Mutating a minibinder against a spider mite RGS protein

The target was an RGS domain-containing protein from Tetranychidae.

Target sequence: MKCPWGRKVFRDFLKCEYSEENILFWLACEDLKNESNPEVIEEKARIIYEDYISILSPKEVSLDSRVREIINKNMVNPSPRTFDEAQLQIYTLMHRDSYPRFINSPMYRKLAQLPSPSRKGSTA

Starting binder sequence: DSSNYSSEEIESIMEMFFFKQALLEKIEAFLEAGEEDAEEYIEQIISFAQESFLEVAEESESPKVAKVALFFLKKFLNEAEELILEALNQ

Predicted structure:
């Protein structure tokens, strides 16, 4: 249940913005993608599920019910792609909530020193 | 590597995460533009990325952040290579 009251929506927003589990989940998903051994893939997927997907986990990430259903179906036969849609959703939340702090960071300012292509409207 | 991280460590990891994505986006922009000197600029971006992540790994007081910096460098290089190979395949 996403939020029957405005207070829950506000708390969910703060959890997503400051939650370390989002980046840790994202990193674990990236690690899984590099795996080729079926037994290791299954074990890592199970660990990721217990640590980040289970509603009983203190590190549970905030996911839409649709994405949770996709994961549950994928867990029947886990693959390196088991969590791809959740990973994308979590990336989107991290980008929305934390990217403004990045653009004011020293690393971002260093990016401005790199060349850009001369093509107009280069948002391809 | 599900150890607890401090707030400062998480902030550093998030900064590196977005930095990696931004560098890949710049490489992709040069590949899409197709300019004759794109290869030279892409090499500059790759060298810049290597220098930047290695600096974090070397200067960080956190072994966890240093390890993540090296992990992101490795991921960046693999992803940059994939982008380049896909563009050459077109």
């Amino acid at each position: 249940m996403k939020c029957p009251w405005g207070r829950k929506v506000f708390r969910d927003f703060l959890k997503c913005e400051y939650s370390e589990e989002n980046i840790l989940f994202w990193l674990a998903c990236e690690d899984l993608k590099n795996e080729s051994n079926p037994e290791v893939i299954e074990e890592k997927a199970r660990i990721i599920y217990e640590d980040y997907i289970s509603i009983l986990s203190p590190k549970e990430v905030s996911l839409d019910s649709r994405v949770r259903e996709i994961i549950n179906k994928n867990m029947v036969n886990p693959s390196p792609r088991t969590f791809d849609e959740a990973q994308l959703q979590i990336y989107t939340l991290m980008h929305r909530d934390s990217y403004p702090r990045f653009i004011n960071s020293p690393m971002y300012r260093k990016l401005a020193q790199l060349p850009s292509p001369s093509r107009k409207g280069s948002t391809a | 590597d599900s150890s607890n991280y401090s707030s400062e460590e998480i902030e550093s990891i998030m900064e590196m995460f977005f930095f990696k994505q931004a560098l890949l986006e710049k490489i992709e922009a040069f590949l899409e533009a197709g300019e004759e000197d794109a290869e030279e600029y892409i090499e500059q971006i790759i060298s810049f990325a290597q220098e930047s992540f290695l600096e974090v790994a070397e200067e960080s007081e956190s072994p966890k952040v240093a390890k993540v910096a090296l992990f992101f460098l490795k991921k960046f290089l693999n992803e940059a290579e994939e982008l380049i190979l896909e563009a050459l395949n077109q």

All structures, gains, losses and neutral effects described here were computed, not measured.

The first variant, carrying S2→A in a binder loop and F17→D in helix 1, ranked lower than the starting design, which remained the reference. Neither design could be placed reliably on the target, so no contacts explained the drop.

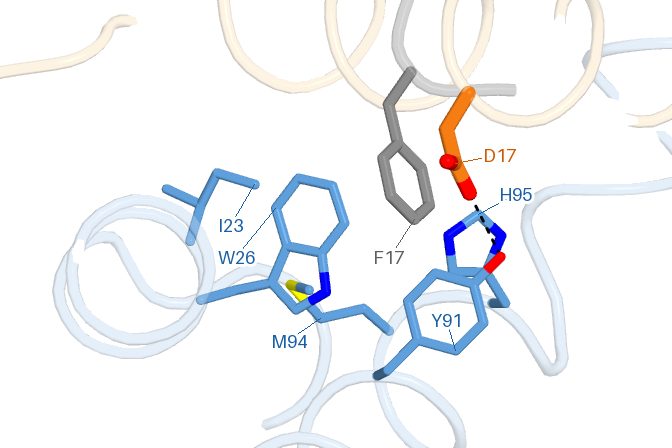
F17→D with target I23, W26, Y91, M94 and H95, with the old side chain in gray, the new one in orange and target residues in blue. Throughout, dashed lines are the polar contacts of just the one model drawn; the text counts only contacts that most of the models share.

M14→R, in helix 1, was predicted to be harmful and was discarded. It replaced a nonpolar side chain with a positive one, but the binding mode was too uncertain to show why this mattered.

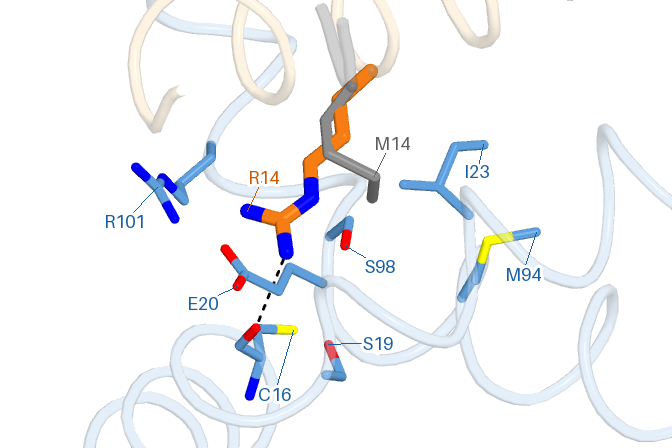
M14→R with target residues including S19, I23, M94 and S98.

Combining Q44→F and F48→L in helix 2 left the ranking about the same. Moving an aromatic ring one turn along the helix produced no well-defined complex, and the reference stood.

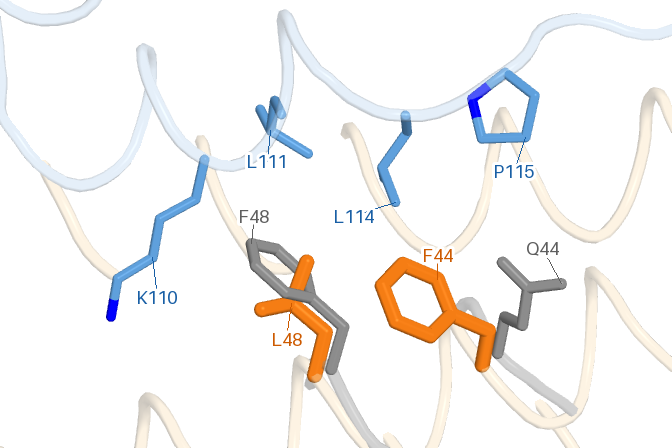
Q44→F and F48→L with target K110, L111, L114 and P115.

E15→N in helix 1, together with F71→I in helix 3, was predicted to be harmless. The binder lost a charge and a ring, and its placement stayed unresolved. Neutral mutations such as these were not carried forward.

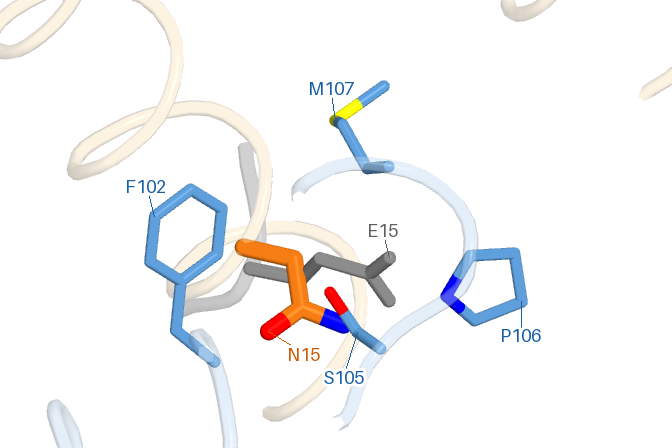
E15→N with target F102, S105, P106 and M107.

A variant with E35→D in a loop and Y41→H in helix 2 ranked level with the reference. The shorter acid and smaller ring gave no dependable interface to interpret.

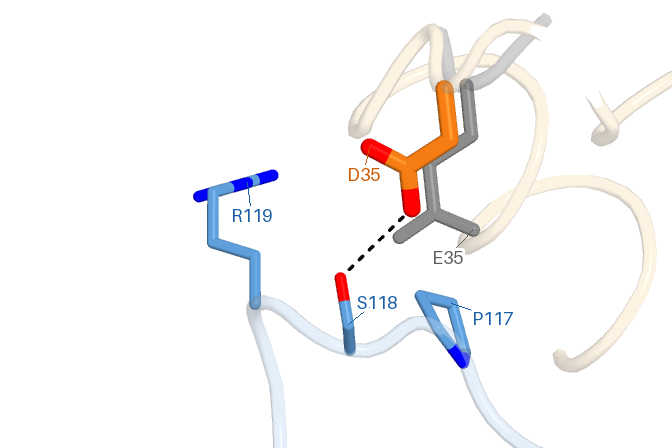
E35→D with target P117, S118 and R119.

F18→N in helix 1 and Q44→E in helix 2 were jointly predicted to be neutral. Since the binder still lacked a settled orientation, this said little about the value of the phenylalanine in a formed interface.

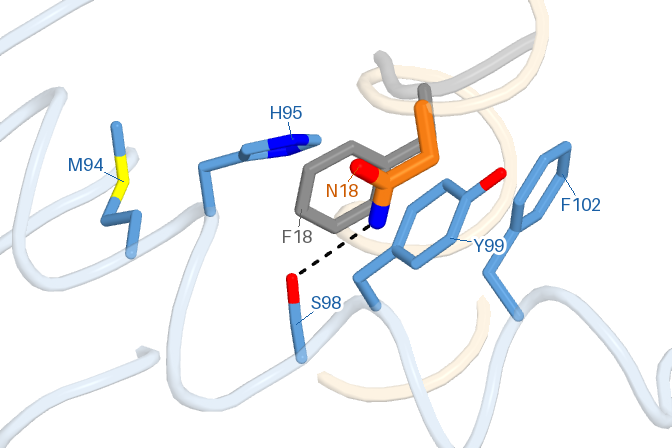
F18→N with target M94, H95, S98, Y99 and F102.

E15→Q made no appreciable difference to the ranking. It removed a charge while preserving side-chain length, and the complex remained ill defined.

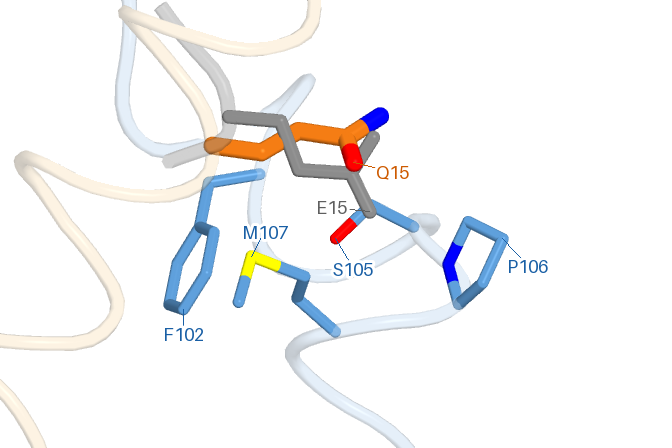
E15→Q with target F102, S105, P106 and M107.

With M14→Y, the binder ranked far higher, and this variant became the reference. A well-defined complex appeared, in which the tyrosine lay against target Y18, S19, I23, M94 and S98 and formed a hydrogen bond to the backbone of S19. A rigid ring with a polar tip probably suited this partly nonpolar site because it could both cover the surface and anchor to the main chain. Neither methionine nor arginine had offered that combination.

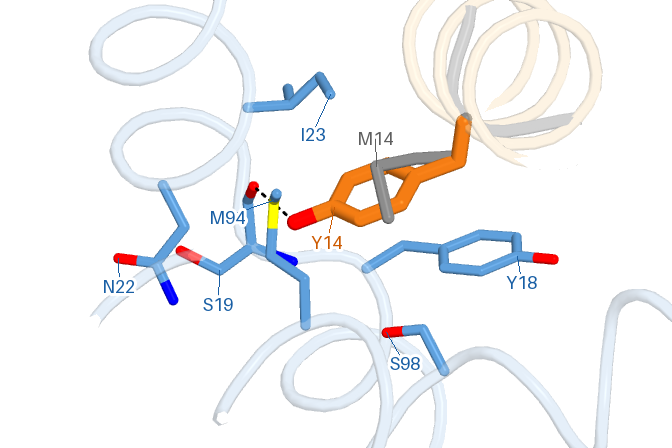
M14→Y with target Y18, S19, N22, I23, M94 and S98.

The loop mutation E35→W was predicted to be harmless and was not retained. The glutamate had rested on target P117, whereas the tryptophan also reached R119 and hydrogen bonded to its backbone. Elsewhere, binder F72 met target W26, and binder E15 left target M107. Extra contact between two loops may have been worth little if both were mobile.

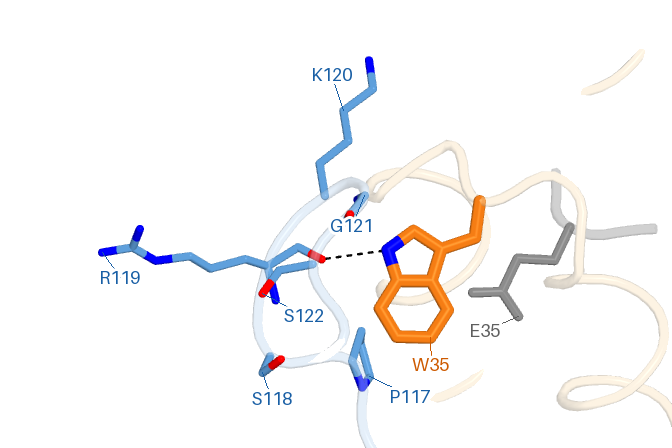
E35→W with the target segment from P117 to S122.

A33→E, in helix 1, ranked about equal to the reference, which was kept. The alanine had only grazed target P117, while the glutamate lay against P117 and R119 and formed a salt bridge with the arginine. Binder S3 and F72 also gained contacts, although binder E35 lost target P117. An exposed ion pair competes with water, which may explain the lack of benefit.

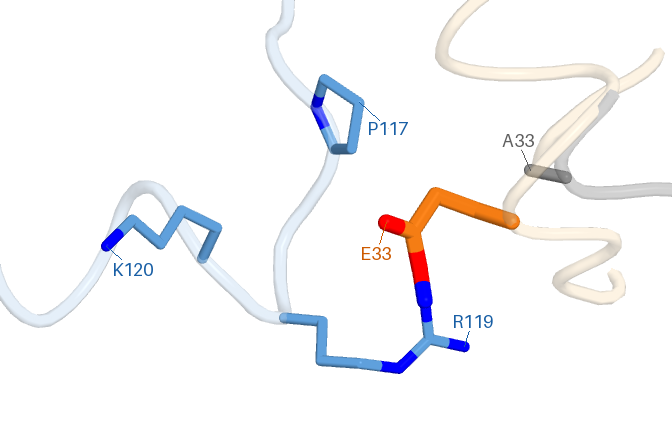
A33→E with target P117, R119 and K120.

F17→S was predicted to destabilize the complex severely and was rejected. The phenylalanine had covered a hydrophobic patch made of target I23, W26, Y91 and M94. With serine there, the binder no longer had a reliable position on the target. A small polar side chain presumably left unfilled a patch on which the whole arrangement depended.

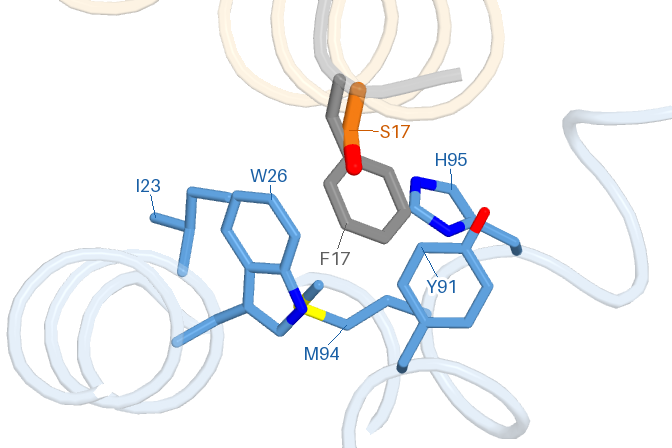
F17→S with target I23, W26, Y91, M94 and H95.

Y5→L, in the binder's N-terminal loop, ranked lower and was set aside. The tyrosine had leaned on target L24, but the leucine met target E20 instead, and binder E15 lost touch with target M107. Exchanging a nonpolar partner for an acidic one probably made for poorer packing.

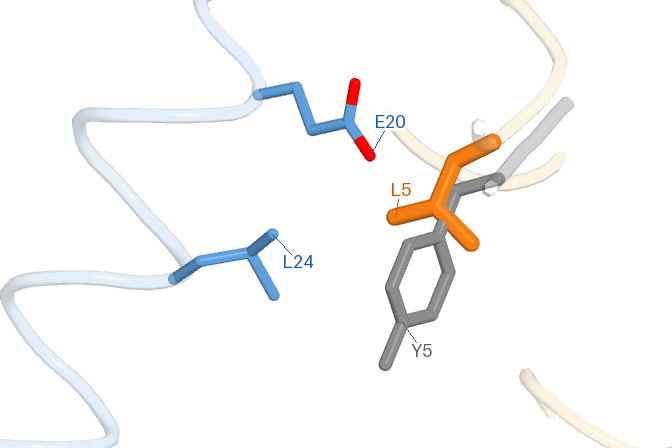
Y5→L with target E20 and L24.

Together, F17→M and Q44→I were predicted to be helpful, and both entered the reference. The methionine kept the phenylalanine's partners, target I23, W26, Y91 and M94, while binder position 44 only brushed the target before and after. Binder I13 gained target L27, and binder F18 gained target Y91 and M94, though binder E15 and I45 lost contacts. A flexible hydrophobic side chain at position 17 may have let helix 1 settle more closely, but neither mutation was tested alone.

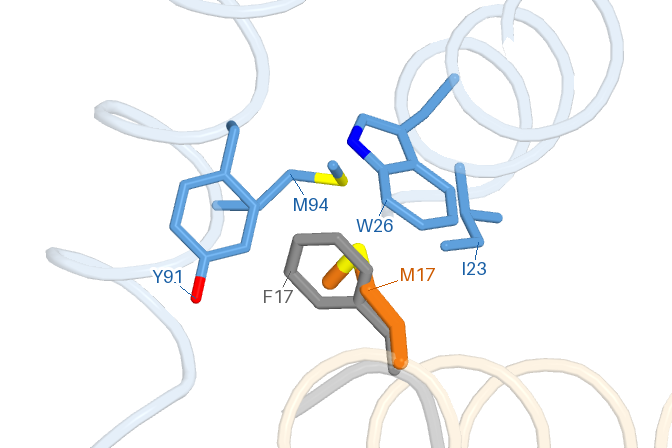
F17→M with target I23, W26, Y91 and M94.

Pairing Y14→M with F19→Y in helix 1 lowered the ranking, so neither was kept. The methionine lost the hydrogen bond to target S19 and made only glancing contact with I23, M94 and S98. The new tyrosine at position 19 retained target F102, M107 and L111 and added K110. A salt bridge also formed between binder E11 and target R101, while binder A33 and F48 lost contacts. The loosened fit at position 14 was a plausible cause, although this variant could not separate the two mutations.

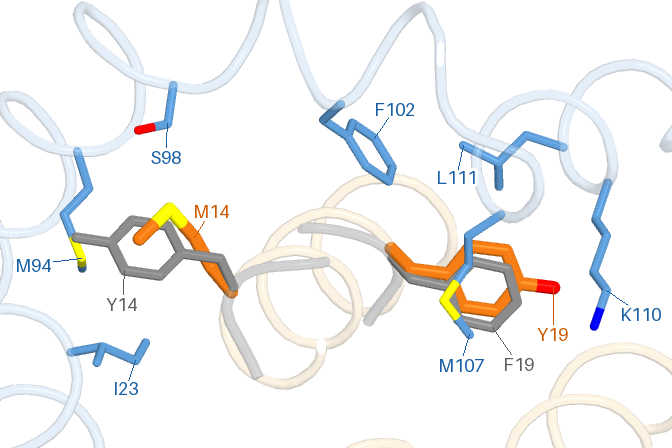
Y14→M and F19→Y with target I23, M94, S98, F102, M107, K110 and L111.

F18→Y with E35→V was predicted to be harmful, and the reference stayed. Binder F18 had nestled among target Y91, M94, H95, S98, Y99 and F102. The tyrosine kept most of that packing and added hydrogen bonds to S98 and the backbones of M94 and H95. The valine gave up the glutamate's hydrogen bonds to target S118 and scarcely reached P117, and binder Q21, K26 and F48 lost contacts too. The cost could have come from burying a hydroxyl in a snug site, from releasing the loop, or from both.

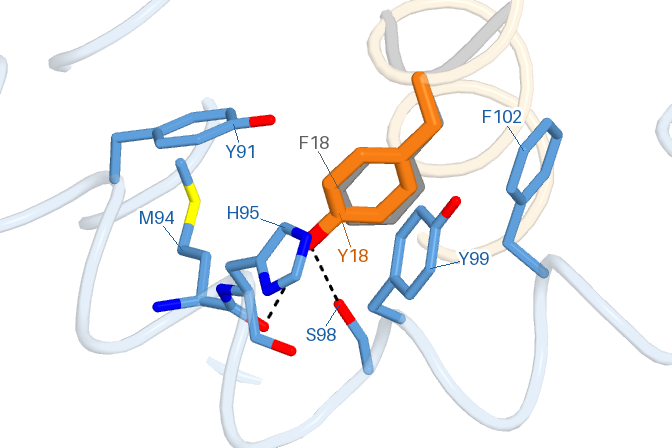
F18→Y with target Y91, M94, H95, S98, Y99 and F102.

When E15→Q was tried again on the current reference, it ranked lower and was dropped. Both side chains lay against target F102, and the glutamine added a hydrogen bond to target S105, so the contacts did not explain the decline. The same mutation had been neutral in the starting design, showing that an outcome can depend on the surrounding sequence.

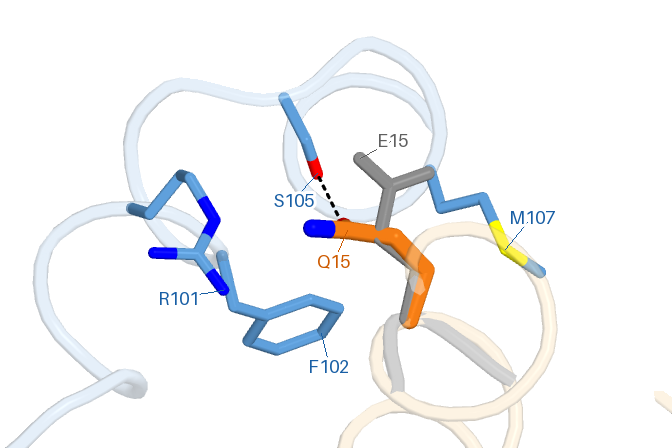
E15→Q with target R101, F102, S105 and M107.

On its own, Y14→M was predicted to destabilize the complex, and the tyrosine was retained. The methionine still touched target I23 and M94 but lost S19 and S98, including the backbone hydrogen bond. The salt bridge from binder E11 to target R101 reappeared without making up the difference. This supported the inference that nonpolar contact from a flexible chain was insufficient here, though it did not distinguish the value of the ring from that of its hydroxyl.

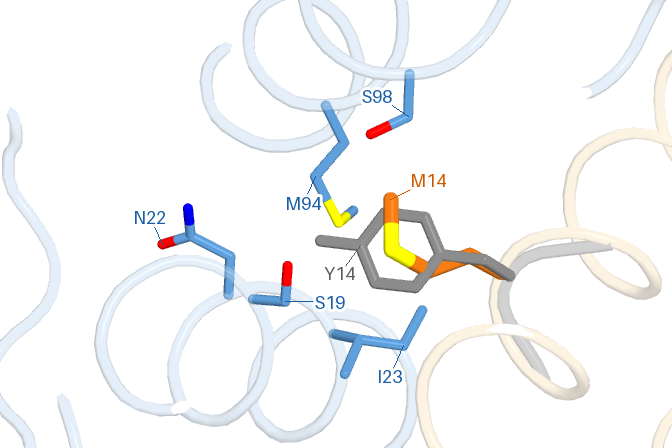
Y14→M with target S19, N22, I23, M94 and S98.

S2→T and K26→Q were predicted to be harmless as a pair and were not adopted. Binder position 2 had no lasting contact with the target in either form. In helix 1, the lysine had lain along target L111 and L114 and hydrogen bonded to S116, whereas the glutamine kept only L114. Binder A33 and E35 also let go of target P117, again suggesting that this target loop contributed little.

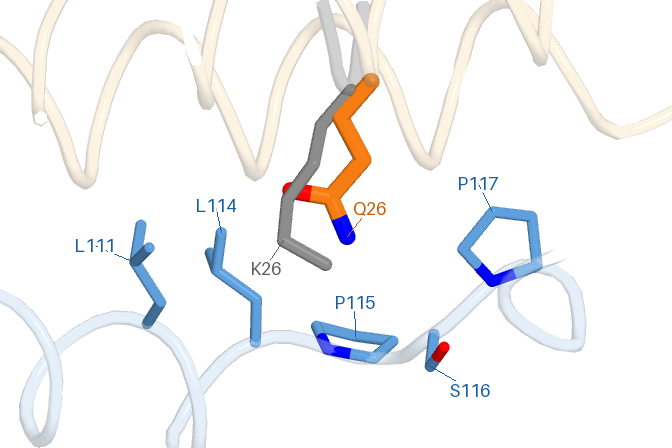
K26→Q with target L111, L114, P115, S116 and P117.

The variant combining Y41→N in helix 2 and K75→T in helix 3 ranked higher and became the reference. The asparagine touched target P115, as the tyrosine had. The lysine had made a salt bridge with target E30 and hydrogen bonds to its backbone and to N34, while the threonine simply rested against N34. In exchange, binder N78 and E79 formed hydrogen bonds to target N34, and binder Q21 reached target W26, though binder F48 lost target L111. The shorter side chain may have let helix 3 sit more favorably, but the gain could be assigned only to the pair.

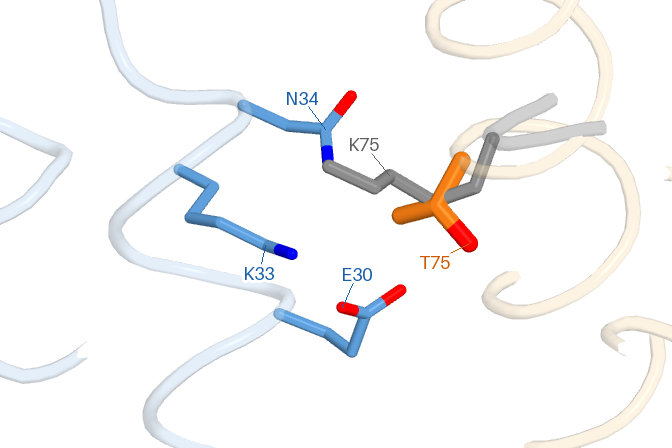
K75→T with target E30, K33 and N34.

This reference was the best design overall. It carried M14→Y, F17→M, Y41→N, Q44→I and K75→T, ranked far higher than the start, and had a confidently predicted interface.

Final binder sequence: DSSNYSSEEIESIYEMMFFKQALLEKIEAFLEAGEEDAEENIEIIISFAQESFLEVAEESESPKVAKVALFFLKTFLNEAEELILEALNQ

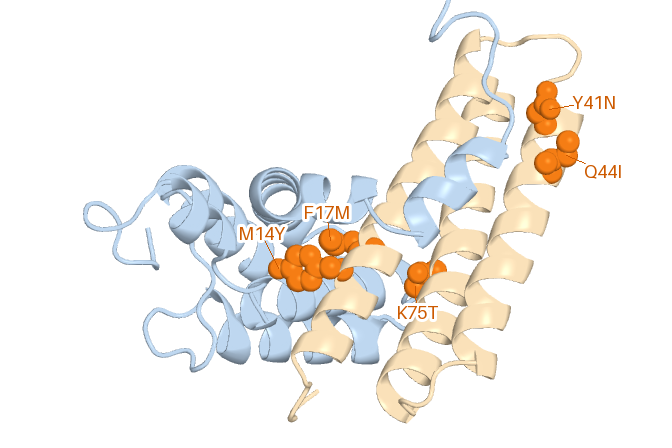
The final complex, with the target in pale blue, the binder in pale orange and side chains that differ from the start as orange spheres.

Against this target, the predictions favored an interface carried by aromatic and hydrophobic side chains on binder helix 1. Position 14 did best with tyrosine, which joined packing on target I23 and M94 to a hydrogen bond with the backbone of S19. Position 17 needed a sizable nonpolar side chain, methionine or phenylalanine, against target I23, W26, Y91 and M94. Binder F18 and F19 extended this surface toward target Y99, F102, M107 and L111, although neither was varied alone.

Around that core, the predictions preferred tyrosine to leucine at binder position 5 and glutamate to glutamine at position 15. In the final model, binder F71 and F72 covered target L27, binder T75, N78 and E79 gathered around target N34, and binder K20 and E55 formed salt bridges with target E30 and K110, respectively. The predictions argued against serine at position 17, against methionine or arginine at position 14 and, less certainly because they came with other mutations, against aspartate at 17 and tyrosine at 18. Extra contacts with the target loop around P117 and R119 brought no predicted benefit.